# Designing a minibinder against a *Pseudomonas* Rap1a immunity protein domain-containing protein: what each replacement does

L86 is the residue to look at first on this target. It is a greasy leucine on a helical surface, with L82, M83 and M85 nearby, and charged or polar neighbors all around: E78 and E79, K89, K90 and N93, plus R42 from another helix. A binder here has to cover the oily patch and still satisfy that rim.

The target is a Rap1a immunity protein domain-containing protein from *Pseudomonas*, and the binder is a 65-residue minibinder. Nobody has measured any of this at the bench: the structures and the better-or-worse calls below are all computed predictions.

Target sequence: MIKKLLIASLLLSATQQANAFLSTESVLDWDEKGGSQASMARLYLGGIAEGFWISSMAGKDRKRATICFPESQDLQTEELRLMAMLSLKKALNKLDTDELKEQKRLLLENPVSMSLQLVWQEEFPCS

Starting binder sequence: MTDKEMYEILKKIFKKKGLDNIDFDSIVDDNDFNSSSFSILLRVLFPDAWGMSLEELLEKVEKEL

This is the structural model for those sequences.
């Protein structure tokens, strides 16, 4: 019994893997550094934002969408990136108090894709 | 109105909304700020700005300041 539990514990430890997703904090830090890191962060964020926008538009049946952008014209990738960056920074600024520091830390440590989803679900809710 | 004037107006709006601690220059770091950037950023800040033309947005901004 104990030997089987020890073996199971070793197997679980062996399945630990690094998360390849960039955190919100990493994207913001890379963007601040400029140069090629900023270009990579912007491309990464732009692609994520494009995915959410297309998913929202493709979900014409609003029962399936979790983010509902207001009706608008076609947006380019750069416009979606600017939108995403401001939405993330606005949410972080709103959480910049002692009472909310745990929530701010979570938003920064989460994958930027997850943080953006949470922020945009709140900012552009489906009724 | 010039792109630089729109940029400065947007900075004032950020301050009025309590967002002046946001590093605004990092959002548009590659000097590509234009009327499109202005429009989309205003739509994030003001839900009723969606669907407005640039002219309507400029009028709205004038009233907000």
């Amino acid at each position: 019994m104990i030997k089987k539990l020890l073996i199971a514990s070793l197997l679980l430890s062996a399945t630990q893997q690094a998360n390849a997703f960039l955190s919100t904090e990493s994207v913001l830090d890379w963007d601040e550094k400029g140069g090629s890191q900023a270009s990579m962060a912007r491309l990464y964020l732009g692609g994520i934002a494009e995915g959410f926008w297309i998913s929202s538009m493709a979900g014409k049946d609003r029962k399936r969408a979790t983010i509902c952008f207001p009706e608008s014209q076609d947006l380019q990738t750069e416009e979606l990136r600017l939108m995403a960056m401001l939405s993330l920074k606005k949410a972080l600024n709103k959480l910049d108090t002692d009472e909310l520091k745990e929530q701010k830390r979570l938003l920064l440590e989460n994958p930027v894709s997850m943080s953006l989803q949470l922020v945009w679900q709140e900012e552009f809710p489906c009724s | 109105m010039t792109d630089k004037e729109m940029y400065e107006i947007l900075k004032k709006i950020f301050k009025k909304k309590g967002l002046d601690n946001i590093d605004f220059d990092s959002i548009v770091d590659d000097n590509d700020f234009n009327s499109s950037s202005f429009s989309i950023l205003l739509r994030v800040l003001f839900p009723d700005a969606w669907g407005m033309s640039l002219e309507e947005l400029l009028e709205k901004v004038e009233k907000e300041l």

In the starting model, binder residues F14, I27, L41, V44 and L45 all lie against L86. I40 covers L75, L82 and M83, while W50 reaches P70, S72, M83 and F124. Around the rim, L19 and I22 lie along the lysines, D29 forms a salt bridge with R42, and S36 hydrogen-bonds to E79. Each variant below is compared with the baseline, meaning the best design so far.

## 1. D32E/L41I

Binder D32 sits in a loop, uncomfortably close to the target's E78, which carries the same charge. L41, on the binder's second helix, rests against L82 and L86. The variant lengthens the acid and swaps leucine for its isomer isoleucine.

This is a better predicted binder, and it becomes the baseline. E32 is still near E78, and I41 still covers L82 and L86. Elsewhere, V28 gains contact with L82 while L45 loses L86. These small shifts don't explain the gain, and the pair doesn't show which replacement matters.

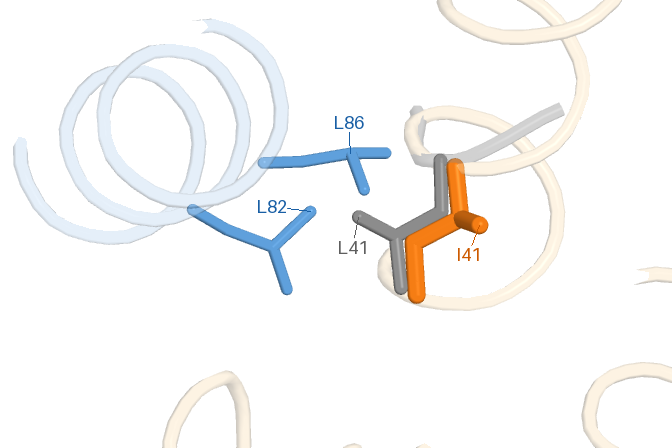
Close-up of L41I near target residues L82 and L86, with the old side chain in gray, the new one in orange and the target in blue. These views use one predicted model apiece and draw its polar contacts as dashes; the text follows the consensus of the predictions, so the two can differ.

## 2. I41L

This variant puts leucine back at position 41 and keeps E32. In the baseline, I41 lies against L82 and L86.

Predicted affinity decreases, so I41 stays. The model doesn't settle on a reliable placement for this variant, so its contacts can't be read. The comparison still suggests that isoleucine contributes to the previous gain, since it is the only thing removed.

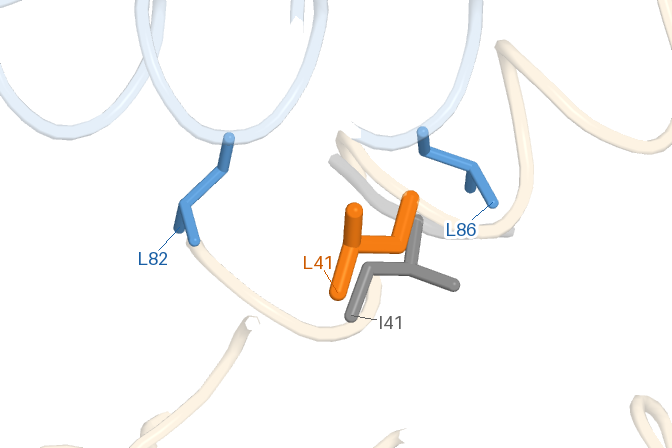
Close-up of I41L near target residues L82 and L86.

## 3. V44P/L45V

V44, on the second helix, covers M83 and L86, and its backbone hydrogen-bonds to K90. Its neighbor L45 makes only light contact with K90. The replacements are proline and valine.

The variant is a much poorer predicted binder, and the baseline stands. No dependable pose comes out, so there are no new contacts to compare. Proline is a poor fit within a helix and cannot donate a backbone hydrogen bond, which is a likely part of the problem, though L45V may contribute too.

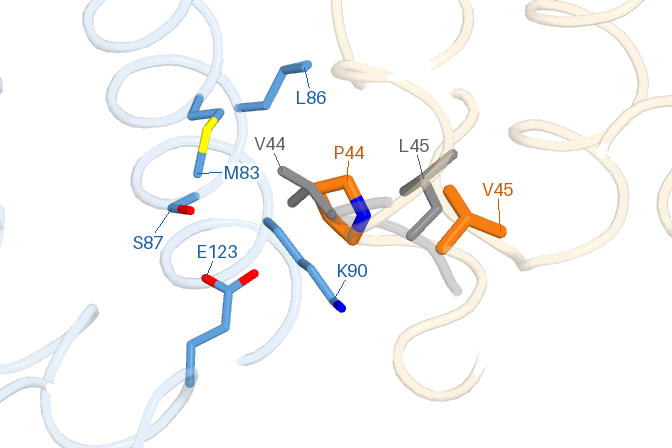
Close-up of V44P/L45V near target residues M83, L86, S87, K90 and E123.

## 4. F24L

F24 is a loop residue with no lasting contact to the target. Leucine keeps it hydrophobic but removes the aromatic ring.

Predicted affinity increases by a wide margin, and L24 joins the baseline. L24 doesn't touch the target either. Nearby, I27 gains contact with M85, while the backbone of S26 gives up its hydrogen bond to R42. The benefit is presumably indirect, perhaps through how the binder's own loop settles, but the contacts don't prove it.

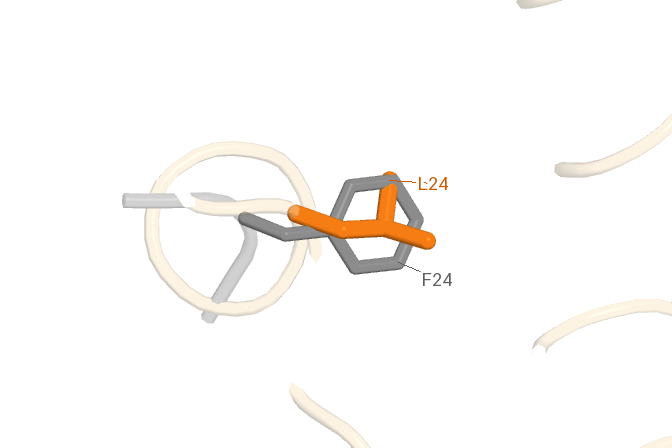
Close-up of F24L, with no target residue close enough to be drawn.

## 5. I40V

I40, on the second helix, lies against E79, L82 and M83. Valine is the same kind of side chain, one carbon shorter.

The prediction is essentially unchanged, and the baseline keeps I40. V40 still covers E79 and M83 but no longer reaches L82, as might be expected of a smaller side chain. Losing that one contact seems to be affordable.

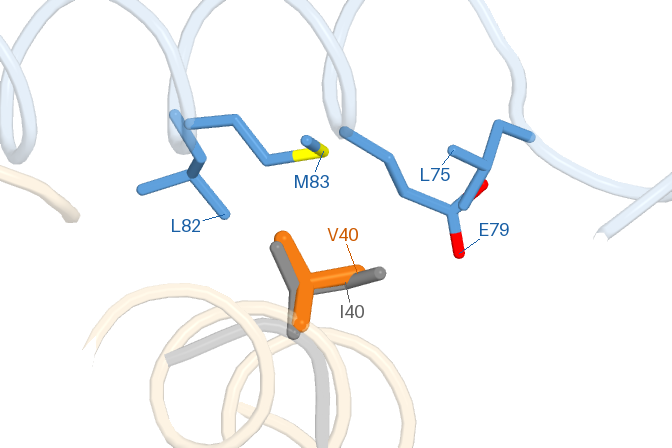
Close-up of I40V near target residues L75, E79, L82 and M83.

## 6. L19Q/I41L

L19, in a loop, lies along K90 and N93, while I41 covers L82 and L86. Here a polar glutamine replaces the first, and leucine returns at the second.

This is a poorer predicted binder, so neither replacement is kept. Q19 forms a hydrogen bond with N93 but loses its contact with K90. L41 touches the same two leucines as before, and L45 picks up L86. Since I41L alone already lowers the prediction in variant 2, the drop can't be pinned on glutamine.

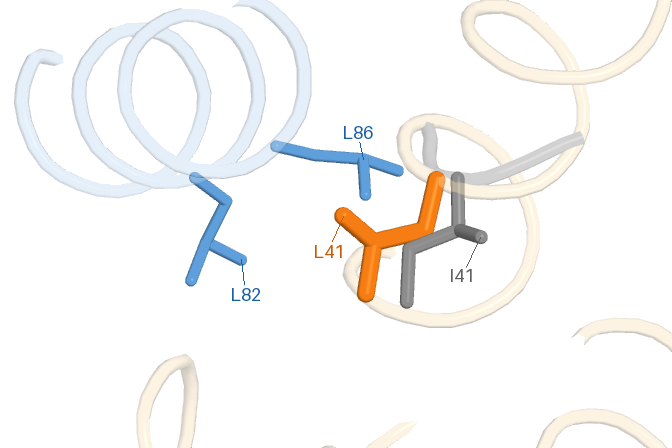
Close-up of I41L near target residues L82 and L86.

## 7. V44A/L45F

V44 again starts out against M83 and L86, with its backbone bonded to K90, and L45 lightly touches L86 and K90. Alanine trims the first side chain, and phenylalanine enlarges the second.

Predicted affinity decreases sharply, and the baseline holds. The pose is too uncertain to interpret. Alanine offers less surface to M83 and L86, which may be part of the cost, but a bulky ring next door could matter just as much.

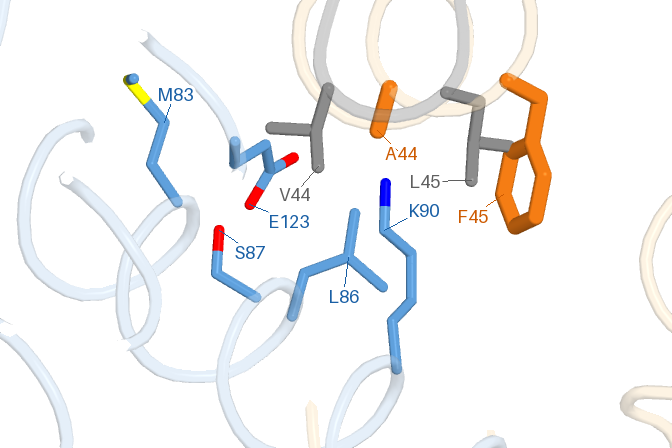
Close-up of V44A/L45F near target residues M83, L86, S87, K90 and E123.

## 8. F14Y/L45I

F14, on the first helix, sets its ring against L86. L45 brushes L86 and K90. Tyrosine keeps the ring but adds a hydroxyl, and isoleucine reshapes position 45.

The result is a much poorer predicted binder, and F14 and L45 remain. Once more there is no trustworthy pose. A polar hydroxyl is a doubtful match for a leucine, so F14Y is a plausible culprit, but the pair leaves that open.

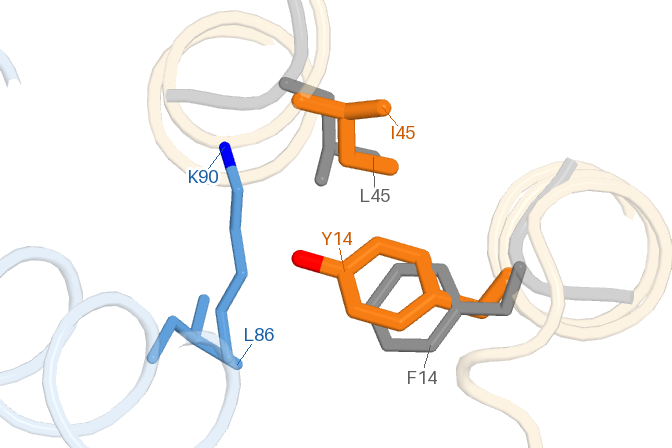
Close-up of F14Y/L45I near target residues L86 and K90.

## 9. L19F/N21D

L19 lies along K90 and N93, and N21, two residues further on, hydrogen-bonds to N93. The replacements are a larger aromatic and a negatively charged aspartate.

Predicted affinity falls a long way, and the baseline is unchanged. F19 still covers K90 and N93, but D21 loses the bond to N93 and ends up near the target's D96, another negative charge. The backbone bond from G18 to N93 and the I27 contact with M85 also disappear. Repulsion between D21 and D96 is a likely contributor.

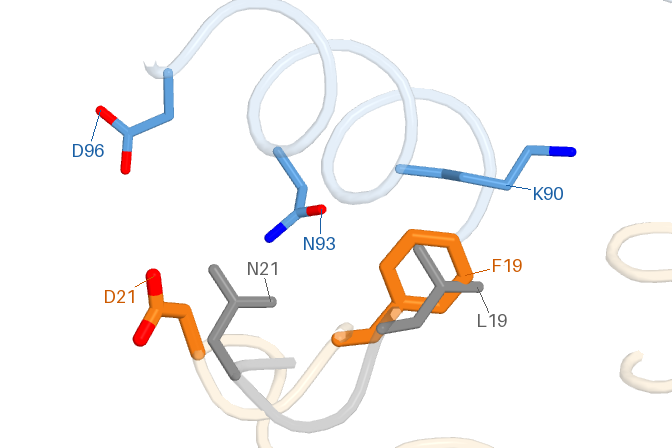
Close-up of L19F/N21D near target residues K90, N93 and D96.

## 10. L58V

L58 sits on the third helix and makes no lasting contact with the target. Valine is slightly smaller.

There is no real difference in the prediction, and L58 stays. V58 doesn't meet the target either, which fits the flat result.

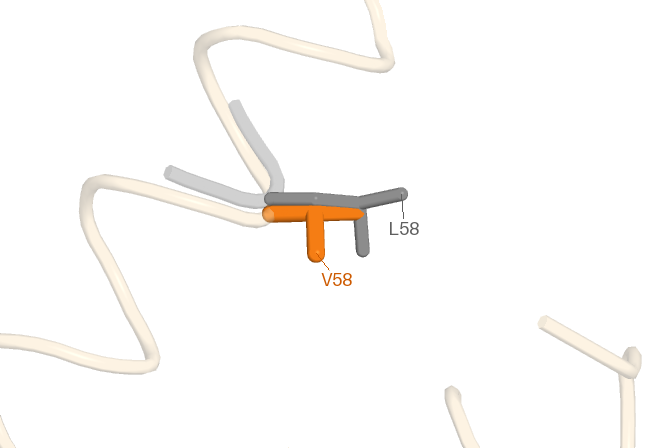
Close-up of L58V, with no target residue close enough to be drawn.

## 11. L19A/D29E

L19 covers K90 and N93, and the loop residue D29 forms a salt bridge with R42. Alanine cuts the first side chain short, while glutamate extends the second and keeps its charge.

This is a much poorer predicted binder, and it is not carried forward. A19 only grazes N93, E29 keeps the salt bridge to R42, and I27 loses M85. Alanine is probably too small to replace leucine's coverage, although D29E isn't tested separately.

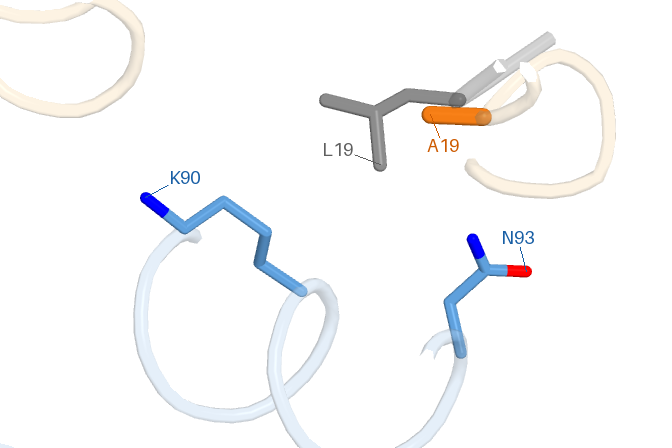
Close-up of L19A near target residues K90 and N93.

## 12. I22T/S36R

I22, in a loop, lies against K89. S36, on the second helix, hydrogen-bonds to E79. Threonine makes the first position more polar, and arginine brings a long positive charge to the second.

Predicted affinity drops heavily, so the baseline is kept. On paper R36 does well: it forms a salt bridge with E79, lies against it, and hydrogen-bonds to the backbone of D74. But T22 leaves K89, and contacts from F14 to L86, N21 to N93 and I27 to M85 all vanish, while L45 gains L86. One new salt bridge apparently doesn't pay for those losses.

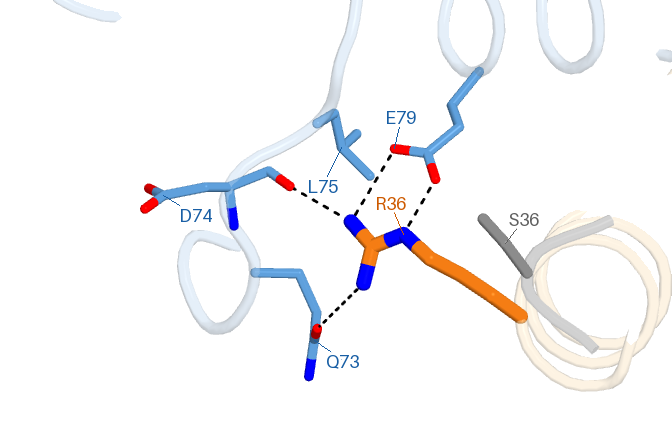
Close-up of S36R near target residues Q73, D74, L75 and E79.

## 13. E32K/R43H

E32 sits close to the like-charged E78, and R43, on the second helix, has no lasting target contact. Lysine reverses the charge at 32, and histidine replaces the arginine.

The variant is a much poorer predicted binder, and E32 and R43 stay. Opposite charges might be expected to attract, yet K32 makes no lasting contact with E78 or anything else on the target. H43 touches Q73 lightly, and I27 loses M85. The contacts alone don't account for so large a drop.

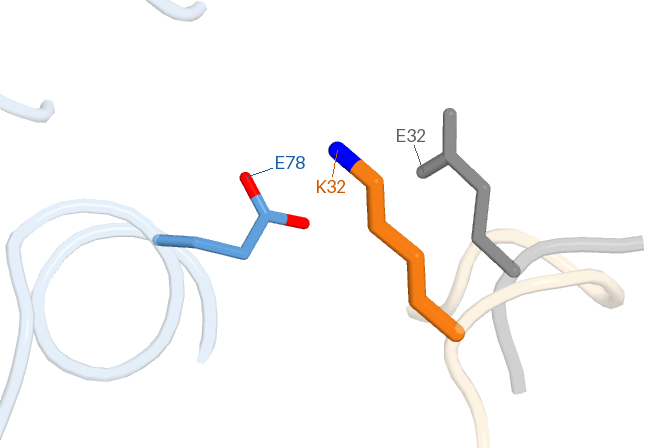
Close-up of E32K near target residue E78.

## 14. I22N/V28L

I22 lies against K89, and V28, in the same loop region, covers L82. The replacements are a polar asparagine and a larger leucine.

Predicted affinity decreases greatly, and the baseline survives. Neither N22 nor L28 keeps hold of the target. D23 gains a salt bridge and close contact with K89, and L45 reaches L86, but N21 loses N93. Giving up two hydrophobic contacts is a reasonable explanation, shared between the two replacements.

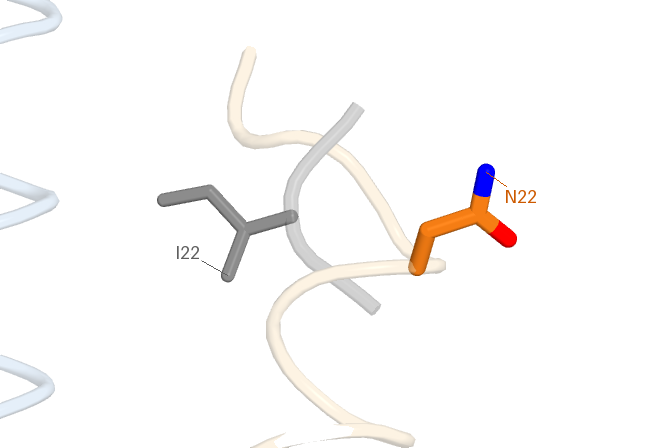
Close-up of I22N, with the old binder laid onto the new pose and no target residue close enough to be drawn.

## 15. I41L

Leucine is tried at 41 again, this time alone on the baseline that carries L24. I41 lies against L82 and L86.

It is a poorer predicted binder, as in variant 2, and I41 remains. L41 covers the same two leucines, L45 gains L86, and I27 loses L82. The two side chains are equal in size and greasiness, so the preference probably lies in shape, which a contact list hardly captures.

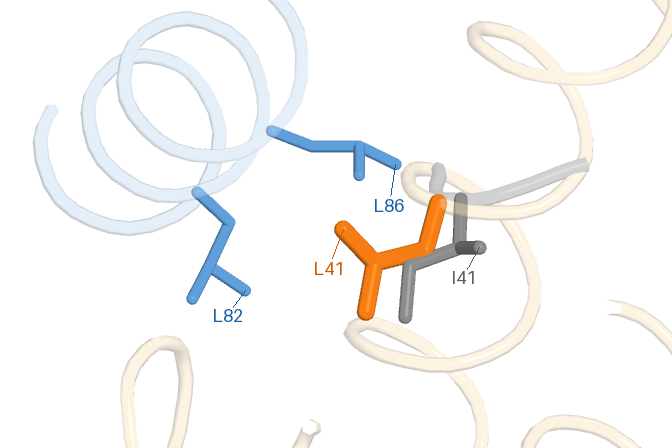
Close-up of I41L near target residues L82 and L86.

## 16. E62I

E62 is on the third helix and has no lasting contact with the target. Isoleucine replaces its charge with a hydrophobic side chain.

Predicted affinity decreases strongly, and E62 is retained. I62 doesn't touch the target either, and the only listed change is that I27 loses M85. The effect must be indirect, and the contacts don't say how it arises.

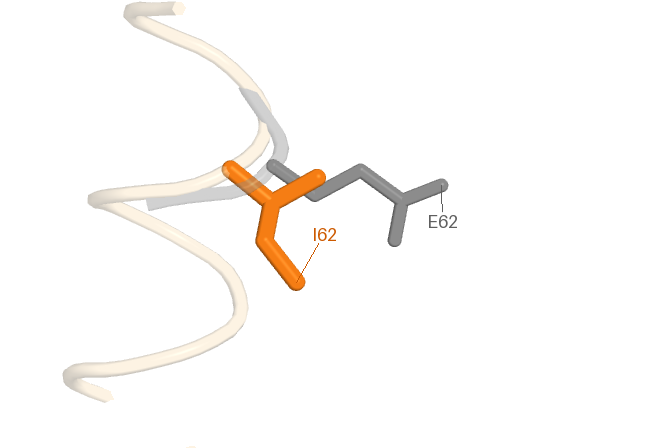
Close-up of E62I, with no target residue close enough to be drawn.

## 17. D23Q/D29P

D23 has no lasting contact in the baseline, while D29 forms a salt bridge with R42. Glutamine removes the charge from the first loop position, and proline removes it from the second.

This is a better predicted binder, and both replacements enter the baseline. Q23 still makes no lasting contact, and P29 now lies against R42 in place of the salt bridge. Contact with the arginine's side chain may make up for the lost charge pair, but the two replacements aren't separated.

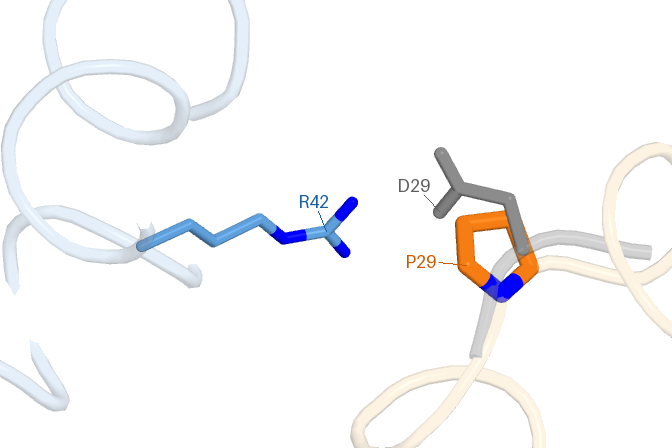
Close-up of D29P near target residue R42.

## The final design

The last variant is the overall best, and it is a far better predicted binder than the starting design. It carries D23Q, F24L, D29P, D32E and L41I.

Final binder sequence: MTDKEMYEILKKIFKKKGLDNIQLDSIVPDNEFNSSSFSIILRVLFPDAWGMSLEELLEKVEKEL

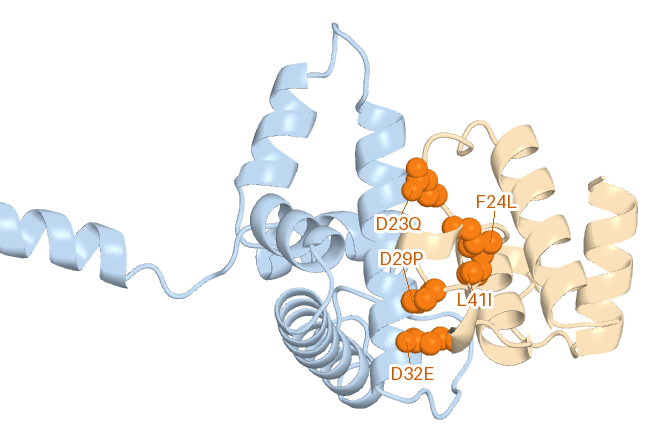
The whole final complex, with the target in pale blue, the binder in pale orange and the side chains that differ from the start as orange spheres.

## What this target wants from a binder

The predictions favor a hydrophobic core over L82, M83 and L86. In the final model F14, I27, I40, I41 and V44 supply it, and W50 extends it to P70 and F124. Position 41 has the clearest lesson: isoleucine beats leucine in both single-replacement tests. Position 40 is more forgiving, accepting valine at no predicted cost. F14 and V44 look best left alone, as does L45 beside them, though every change there comes in a pair.

On the lysine side, the predictions favor hydrophobic side chains that lie along K89 and K90: I22 and L19. Polar replacements at 22 and all three alternatives at 19 come with losses, again always in company. N21 suits N93, and a negative charge there risks meeting D96.

Near R42, both an acid and a proline can make contact at position 29. E32 also forms a salt bridge with R42 in the final model, despite its closeness to E78. At 36, the small serine that bonds to E79 is the safer choice, since arginine's extra contacts come with a much poorer prediction.

Finally, residues that never touch the target still count. F24L brings a large predicted gain and E62I a large loss, each on its own. I27's contact with M85 is also missing from several of the much poorer variants, so it is worth watching, although I27 itself is never replaced. What to avoid, then, is judging a replacement only by the new bond it makes: the predictions favor designs that keep the whole set of contacts together.